A tryptophan lay on a helix of the target, a HEPN domain-containing protein from Archaea, offering a broad aromatic face to an 86-residue minibinder. All the structures and outcomes described here were computed, and none was measured in a laboratory.

Target sequence: MSEAKNKVRWCLNKAEKEKSQGGKHRGLIKTMPDKVLARQHLDKAEHNLTVFLANKKMGFYDWTISMAFYVMYHCCLAILAKQGYESRNQECTLALIGHFIEEKQLDEDFKRYLEAFQSNVKKEEEQILPMREKYQYTPVTEIDRQKVEELQTICQDILKDTKGILQD

Starting binder sequence: MSEEQRRLARRARELADRMQEVLENADGDMDAEDVEEFEAALDEFTPVFAQFRAIMDSPEDRRVFADLYLRIPLLYRRFMRIPLNQ

Predicted structure:
């Protein structure tokens, strides 16, 4: 049994238990497929790409890393909504997407997208303190620009793929 | 600091404060209107802050810039985590 399948099962059980106790759940719930919600998530992903591009244009390269993650994440939530799932837990969302890839319900390209974004989110969190000292005198580095161009391409690719999925 | 610089800095600070207030009032979950309010504030913040950056010319201006610059990544990170990690 795959790690993704085990995690999905754990996420479904977690939400079920938390709901039965009357509280807000922080897991994964099977729902009815919801094309309206899926479209809303896709629209959010597109909005985050416009925010990404605006901040890139203004030279706020470090900010774009988080915005790229949000593009990807809303694409994932759009796919989940189309398939009839509600997630309130990032690990659960990514695990379910991983499961869809293993079951051939999603293209292998999505594995590449998830791995790229997970790596970048972790690095952003580790860089907050150096950013304070860095931006008092020098707001950008060349390495940040190359990374931003790569992230832009990935965001555009996942958005295109997600649009295709929602149209099927 | 000139009047234009002061105006831009004040507006940028107001927008950052608005983003922070949305996050503080969310108390675990954000509804669609909360998300929209945060995003609208950030959308306006970016060009206002870029204009301030273009005309800042003193050590004090650079201090104001740095403080606000560091504030945005922290606010945005909180924004991303409220809908996803609760």
């Amino acid at each position: 049994m795959s790690e993704a399948k085990n995690k999905v099962r754990w996420c479904l059980n977690k939400a079920e238990k938390e709901k039965s106790q009357g509280g807000k759940h922080r897991g994964l719930i099977k729902t009815m497929p919801d094309k309206v919600l899926a479209r809303q998530h896709l629209d959010k992903a597109e909005h985050n790409l416009t925010v990404f591009l605006a901040n890139k244009k203004m030279g706020f390269y470090d900010w774009t890393i988080s915005m790229a993650f949000y593009v990807m994440y809303h694409c994932c939530l759009a796919i989940l909504a189309k398939q009839g799932y509600e997630s309130r837990n990032q690990e659960c969302t990514l695990a379910l997407i991983g499961h869809f890839i293993e079951e051939k319900q999603l293209d292998e390209d999505f594995k590449r997208y998830l791995e790229a974004f997970q790596s970048n989110v972790k690095k952003e969190e580790e860089q907050i303190l150096p950013m304070r000292e860095k931006y008092q005198y020098t707001p950008v580095t060349e390495i940040d620009r190359q990374k931003v161009e790569e992230l832009q391409t990935i965001c555009q690719d996942i958005l295109k793929d997600t649009k295709g999925i929602l149209q099927d | 600091m000139s009047e234009e610089q002061r105006r831009l800095a004040r507006r940028a600070r107001e927008l950052a404060d608005r983003m922070q207030e949305v996050l503080e009032n969310a108390d675990g979950d954000m509804d669609a209107e909360d998300v929209e309010e945060f995003e609208a504030a950030l959308d306006e913040f970016t060009p206002v802050f870029a204009q301030f950056r273009a005309i800042m010319d003193s050590p004090e201006d650079r201090r104001v810039f740095a403080d606000l610059y560091l504030r945005i990544p922290l606010l945005y990170r909180r924004f991303m985590r409220i809908p996803l990690n609760q």

That tryptophan, Trp63, met Phe45 and Phe49 from the binder's second helix and Tyr69, Ile72 and Pro73 from its third. Farther along, the third helix lay against the target's Phe69 and Tyr70. Each candidate was made from the current lead, initially the starting design, and compared with it.

## Candidate 1: M80N

Met80, in the binder's third helix, packed against the target's Phe69 and Tyr70. The M80N candidate outperformed the starting design in silico and became the current lead.

Asn80 stayed against Tyr70 and formed hydrogen bonds to the target's Asn48 and His74. The binder shifted, bringing its Leu42 onto the target's Val51 and giving up salt bridges to Lys24 and Lys44. A short amide, able to donate and accept hydrogen bonds, probably suited these polar neighbors better than methionine did.

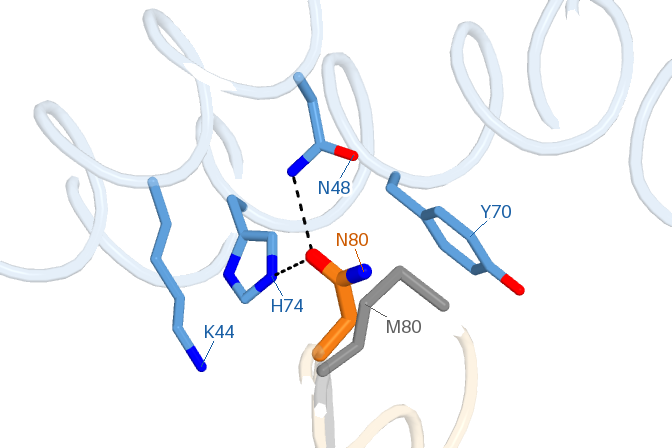
M80N with the old binder laid onto the new pose, showing the old side chain in gray, the new one in orange and the target's Lys44, Asn48, Tyr70 and His74 in blue. Only one of the repeated predictions is pictured each time, with dashes for its possible hydrogen bonds; only those that persist from model to model count as bonds in the text.

## Candidate 2: A50I

Ala50, in the second helix, rested on the target's Met58 and Phe60. The A50I mutation was predicted to be deleterious and was dropped.

Ile50 touched only Met58, the pose moved, and the binder's Thr46 lost both Met58 and Phe60. The branched side chain may have held the helix away from a surface that a methyl group let it approach.

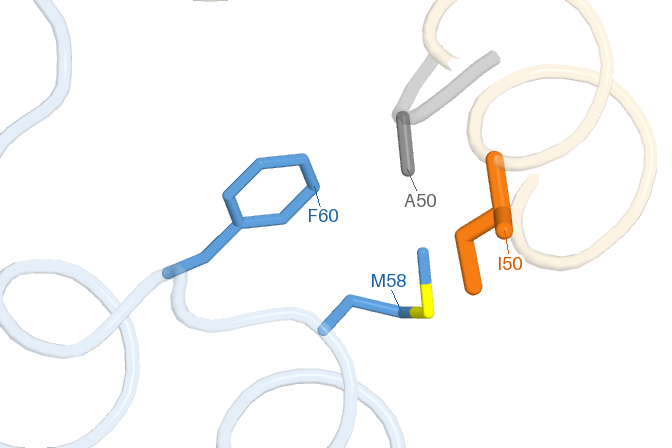
A50I beside the target's Met58 and Phe60.

## Candidate 3: R62V

The binder's Arg62, in the third helix, only grazed the target's Tyr137. With R62V, the design scored below the current lead and was set aside.

Val62 found no lasting partner on the target, and the contacts did not explain the decline. Valine's modest tendency to form helices was one possible cause.

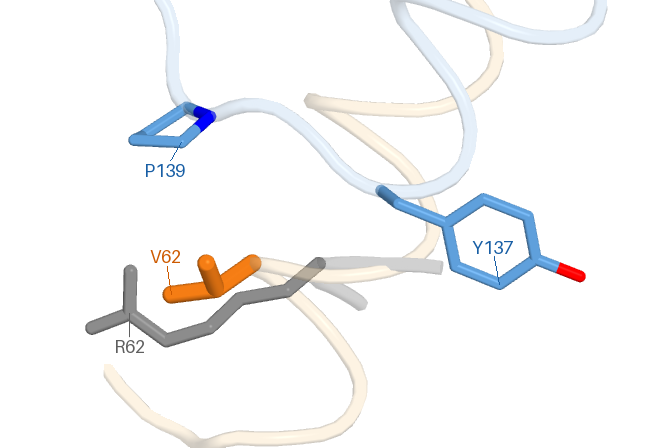
R62V near the target's Tyr137 and Pro139.

## Candidate 4: N80F

The N80F mutation replaced the binder asparagine that bonded to the target's Asn48 and His74 and leaned on Tyr70. This candidate underperformed by a wide margin in silico, so Asn80 stayed.

In a shifted pose, Phe80 packed among the target's Phe69, Tyr70, Tyr73 and Gln90, but its ring could supply neither hydrogen bond. Broader packing apparently did not compensate for the lost polar pairing.

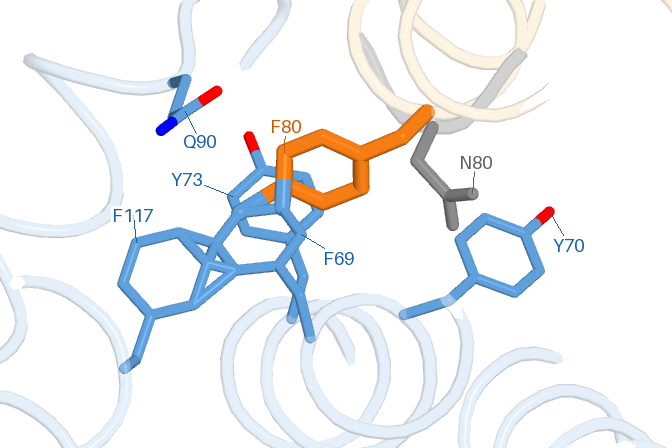
N80F near the target's Phe69, Tyr70, Tyr73 and Gln90, with the old binder laid onto the new pose.

## Candidate 5: Q86W

Gln86, the last residue of the binder's terminal loop, brushed the target's Arg26 and Asn89. Q86W was predicted to be strongly beneficial, and the candidate took over as the current lead.

Trp86 settled against the target's Gln40. As the pose adjusted, the binder's Thr46 regained a hydrogen bond to Asn55 and its Arg81 formed one to the target's Tyr70. The large indole plausibly gave a loose tail somewhere to rest, although the gain may also have come from the wider rearrangement.

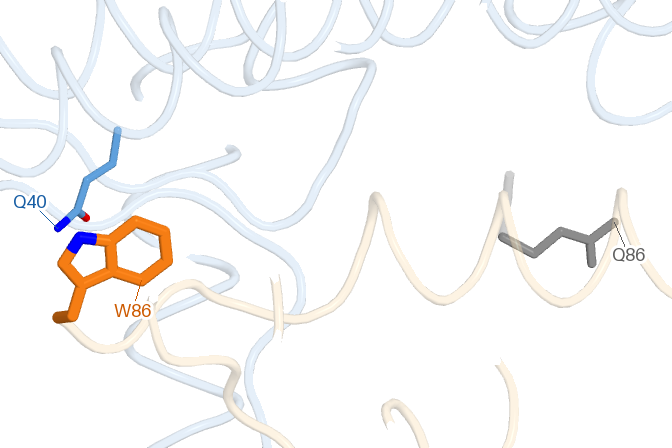
Q86W beside the target's Gln40, with the old binder laid onto the new pose.

## Candidate 6: T46L

Thr46, in the second helix, fitted against the target's Ala54, Asn55, Met58 and Phe60 and hydrogen-bonded to Asn55. The T46L candidate scored far below the current lead and was discarded.

Leu46 touched Asn55, Met58 and Trp63, but lost Ala54, Phe60 and the hydrogen bond. Threonine's compact pairing of a methyl and a hydroxyl seemed a better match for this partly polar patch.

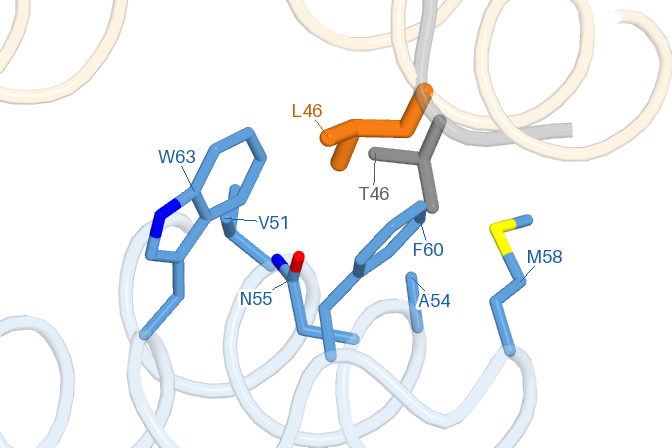
T46L among the target's Ala54, Asn55, Met58, Phe60 and Trp63.

## Candidate 7: F49L

Phe49, a turn farther along that helix, spanned the target's Phe60 and Trp63. Introducing F49L made the design underperform in silico, and the phenylalanine was retained.

Leu49 reached Phe60 alone, and the binder's Phe45 also came away from Trp63. Leucine was still hydrophobic but probably lacked the reach and flat face needed to join both target rings.

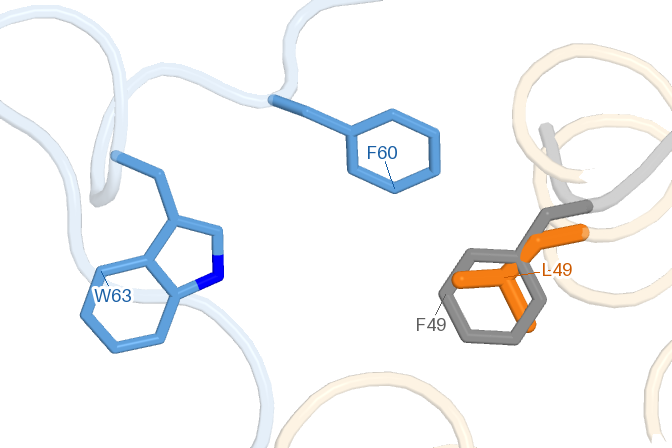
F49L beside the target's Phe60 and Trp63.

## Candidate 8: R53W and F65L

Arg53, in the second helix, hydrogen-bonded to the backbone of the target's Met58 and lay on Phe60, which Phe65 in the third helix touched lightly. Together, R53W and F65L were predicted to be deleterious, and neither was kept.

Trp53 preserved the Phe60 contact without the backbone bond, while Leu65 had no stable contact. The binder's Thr46 and Tyr69 also left Phe60. Losing arginine's hydrogen bond could have loosened this edge, but the effects of the two mutations could not be separated.

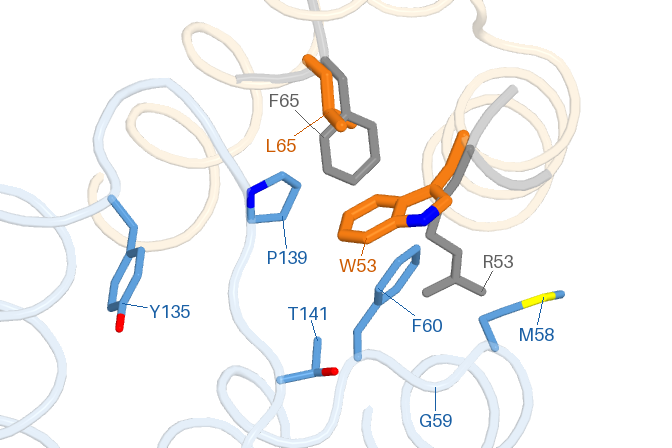
R53W and F65L near the target's Met58, Gly59, Phe60 and Tyr135.

## Candidate 9: I72S and R81M

In the third helix, Ile72 packed on the target's Trp63, and Arg81 both touched and hydrogen-bonded to the target's Tyr70. The combination of I72S and R81M scored far below the current lead and went no further.

The complex could not be modelled with confidence, so no new contacts could be assigned. Serine offered little nonpolar surface to Trp63, and methionine could not reproduce arginine's hydrogen bond. Either change might have contributed.

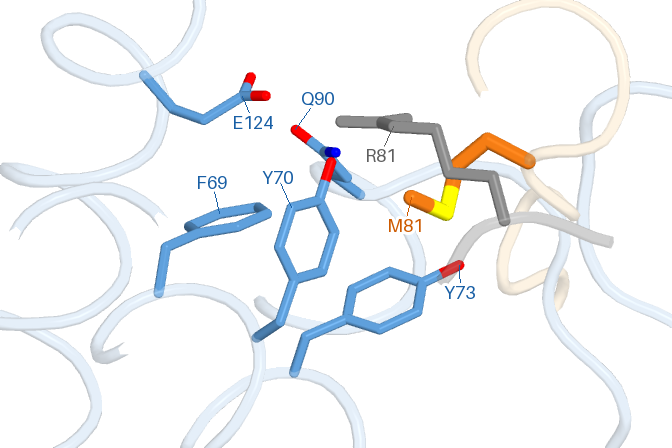
R81M near the target's Phe69, Tyr70, Tyr73 and Gln90, with the variant laid onto the earlier design's pose.

## Candidate 10: N80T and I82Q

This candidate paired N80T, at the binder residue bonded to the target's Asn48 and His74, with I82Q, at a loop residue that skimmed Lys44. It heavily underperformed in silico, leaving the current lead unchanged.

The pose shifted, and Thr80 kept the target's Tyr70 and made a backbone hydrogen bond with Gln90, but engaged neither Asn48 nor His74. Gln82 had no regular partner. Threonine may have been too short to stand in for the amide, though I82Q could have shared responsibility.

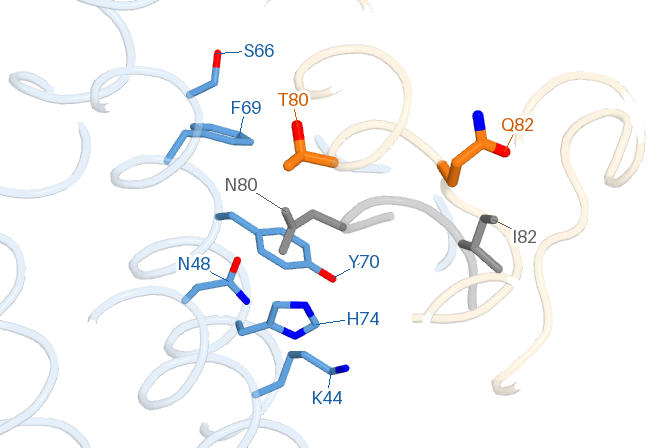
N80T and I82Q near the target's Lys44, Asn48, Tyr70 and His74.

## Candidate 11: L70M

The binder's Leu70, in the third helix, lay against the target's Met131 and Arg132. L70M was predicted to be neutral and was not adopted.

Met70 made no persistent contact with the target. Since that loss cost nothing evident, the leucine's packing probably contributed little.

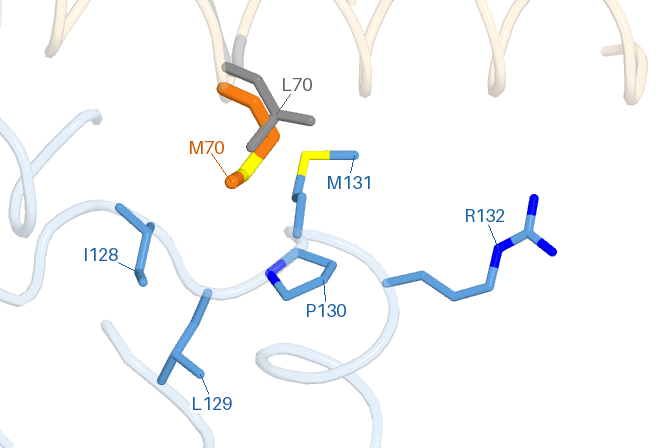
L70M near the target's Ile128, Met131 and Arg132.

## Candidate 12: N80I

N80I put a branched hydrocarbon in place of the binder's Asn80, the partner of the target's Asn48, His74 and Tyr70. The result scored far below the current lead and was rejected.

Ile80 packed on the target's Phe69 and Tyr70, as the original methionine had, and the binder moved, losing its Phe79 contacts with Lys44. Methionine, phenylalanine, threonine and isoleucine had all missed Asn48 and His74, which suggested that asparagine's hydrogen bonds helped to set the pose.

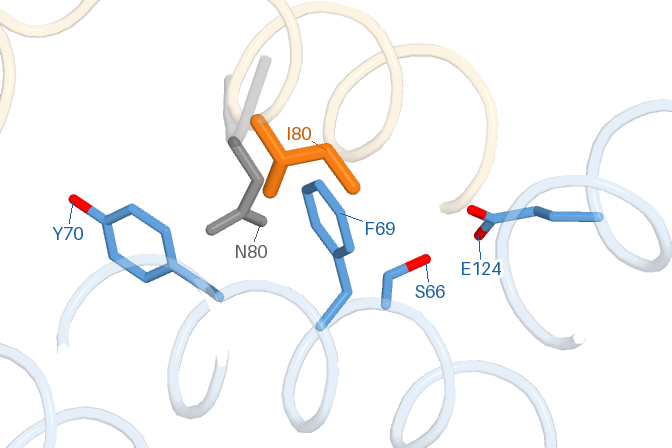
N80I near the target's Ser66, Phe69 and Tyr70, with the old binder laid onto the new pose.

## Candidate 13: E39Q and R81D

Glu39, in the second helix, rested on the target's His47, while Arg81 in the third still packed against and bonded to the target's Tyr70. Carrying E39Q and R81D, the candidate outperformed the current lead in silico and replaced it.

Gln39 kept the His47 contact, and Asp81 only brushed Tyr70 and Gln90. The binder's Pro83 came onto the target's Arg88, while its Arg77 lost a salt bridge to Glu124. These contacts gave no clear reason for the gain, and neither mutation could be credited alone. Arg81's hydrogen bond was evidently dispensable in this setting.

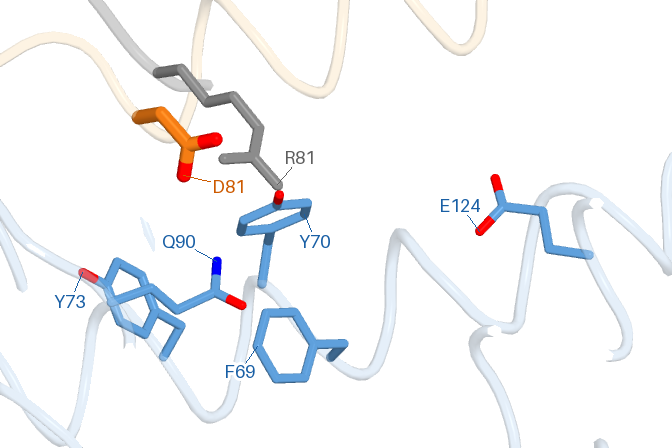
R81D near the target's Phe69, Tyr70, Tyr73, Gln90 and Glu124.

## Candidate 14: L42K

Leu42, in the second helix, made a nonpolar contact with the target's Val51. The predicted effect of L42K was strongly deleterious, and leucine remained.

Lys42 still touched Val51, but the binder's Thr46 lost its packing on Asn55, and its Tyr76 lost the target's Tyr70 and a hydrogen bond to Asn48. Placing a charge beside a hydrophobic patch probably disturbed the surrounding fit.

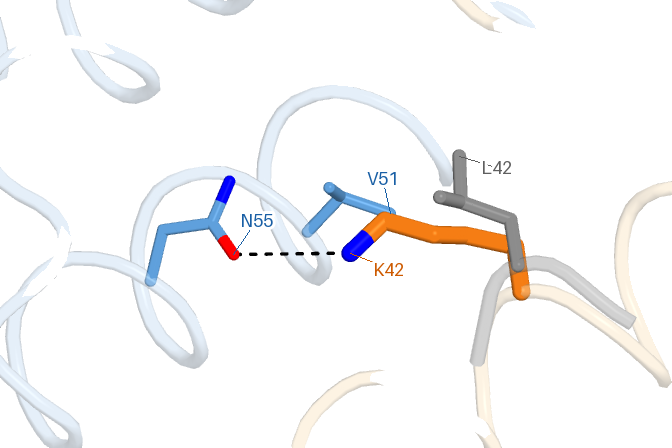
L42K beside the target's Val51 and Asn55.

## Candidate 15: P83E

Pro83, in the terminal loop, sat against the target's Arg88. With P83E, the candidate greatly underperformed in silico and was not carried forward.

Glu83 formed a salt bridge with the target's Lys44, but the pose changed. The binder's Phe79 lost its backbone hydrogen bond to that lysine, and its Asp43 lost a bond to His47. Proline's rigidity may have organized the tail in a way that an exposed ion pair could not replace.

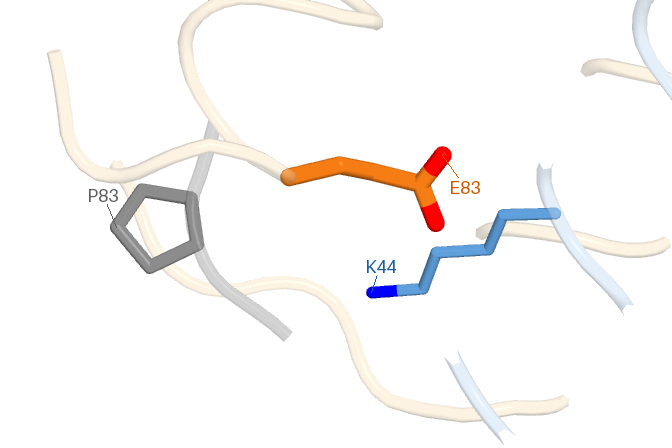
P83E beside the target's Lys44, with the old binder laid onto the new pose.

## Candidate 16: F65L and P83E

The binder's Phe65 now packed on the target's Tyr137, and Pro83 still met Arg88. Combining F65L with P83E gave a design that scored far below the current lead, and both were dropped.

Leu65 held no steady contact, while Glu83 again paired with Lys44 in a displaced pose. Because P83E alone had been predicted to be strongly deleterious, it could account for the result, leaving the effect of F65L uncertain.

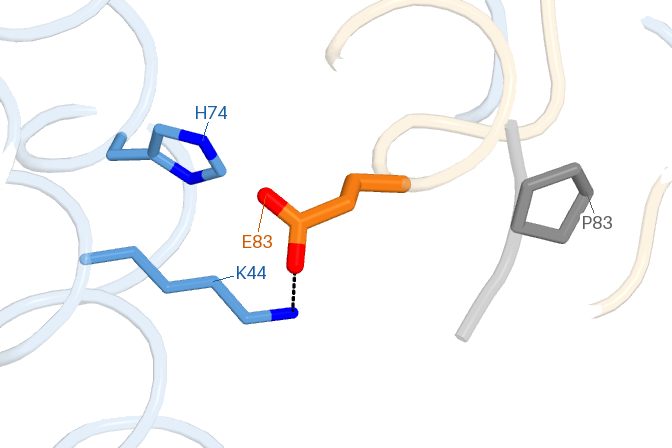
P83E near the target's Lys44 and His74, with the old binder laid onto the new pose.

## Candidate 17: I72R

Ile72, in the third helix, remained among the binder residues covering the target's Trp63. I72R was predicted to be severely deleterious and was not kept.

As with the candidate bearing serine here, no reliable pose emerged. This time the mutation stood alone, supporting the inference that position 72 needed a nonpolar side chain, whether to meet Trp63 or to stabilize the binder itself.

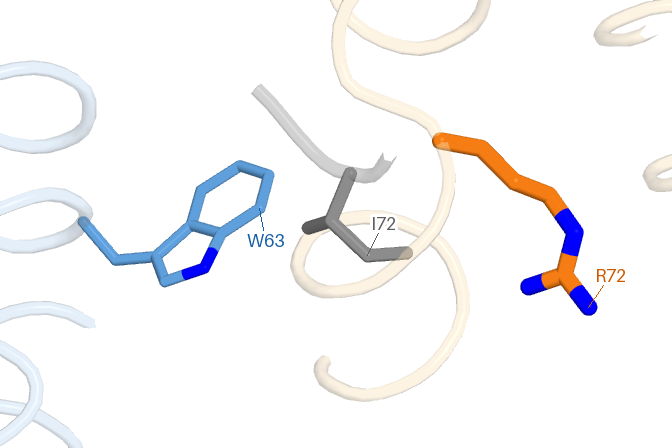
I72R beside the target's Trp63.

## What the target favored

Candidate 13 was the best design overall, carrying E39Q, M80N, R81D and Q86W. It scored far above the starting design, and its interface was predicted with confidence.

Final binder sequence: MSEEQRRLARRARELADRMQEVLENADGDMDAEDVEEFQAALDEFTPVFAQFRAIMDSPEDRRVFADLYLRIPLLYRRFNDIPLNW

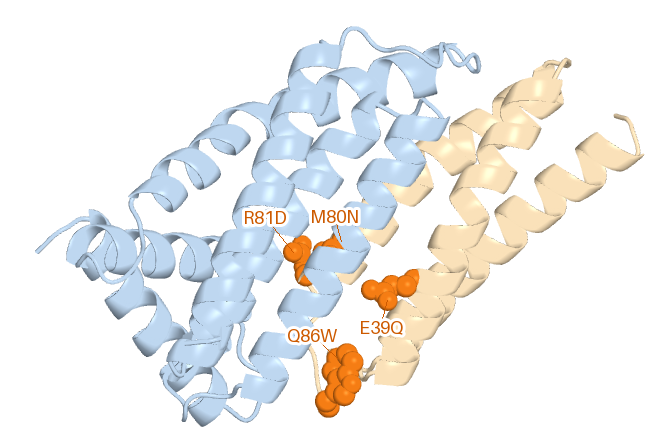
The whole final complex, with the target in pale blue, the binder in pale orange and the side chains that differ from the start as orange spheres.

The predictions favored a hydrophobic center around the target's Trp63 and Phe60, served by an aromatic ring at binder position 49 and a nonpolar side chain at 72. Beside it, they preferred a small residue at 50, threonine at 46 to bond with the target's Asn55, and leucine at 42 against Val51. Farther along, they favored asparagine at 80, paired with the target's Asn48 and His74, then proline at 83 and tryptophan at 86 against Gln40. Gln39 and Asp81 were supported only as a pair, and the binder's Arg62 was preferred to valine for unclear reasons.

The changes to avoid, by these predictions, were added bulk at 46 or 50, positive charge at 42 or 72, a hydrophobic side chain at 80, and trading the loop's proline for a salt bridge.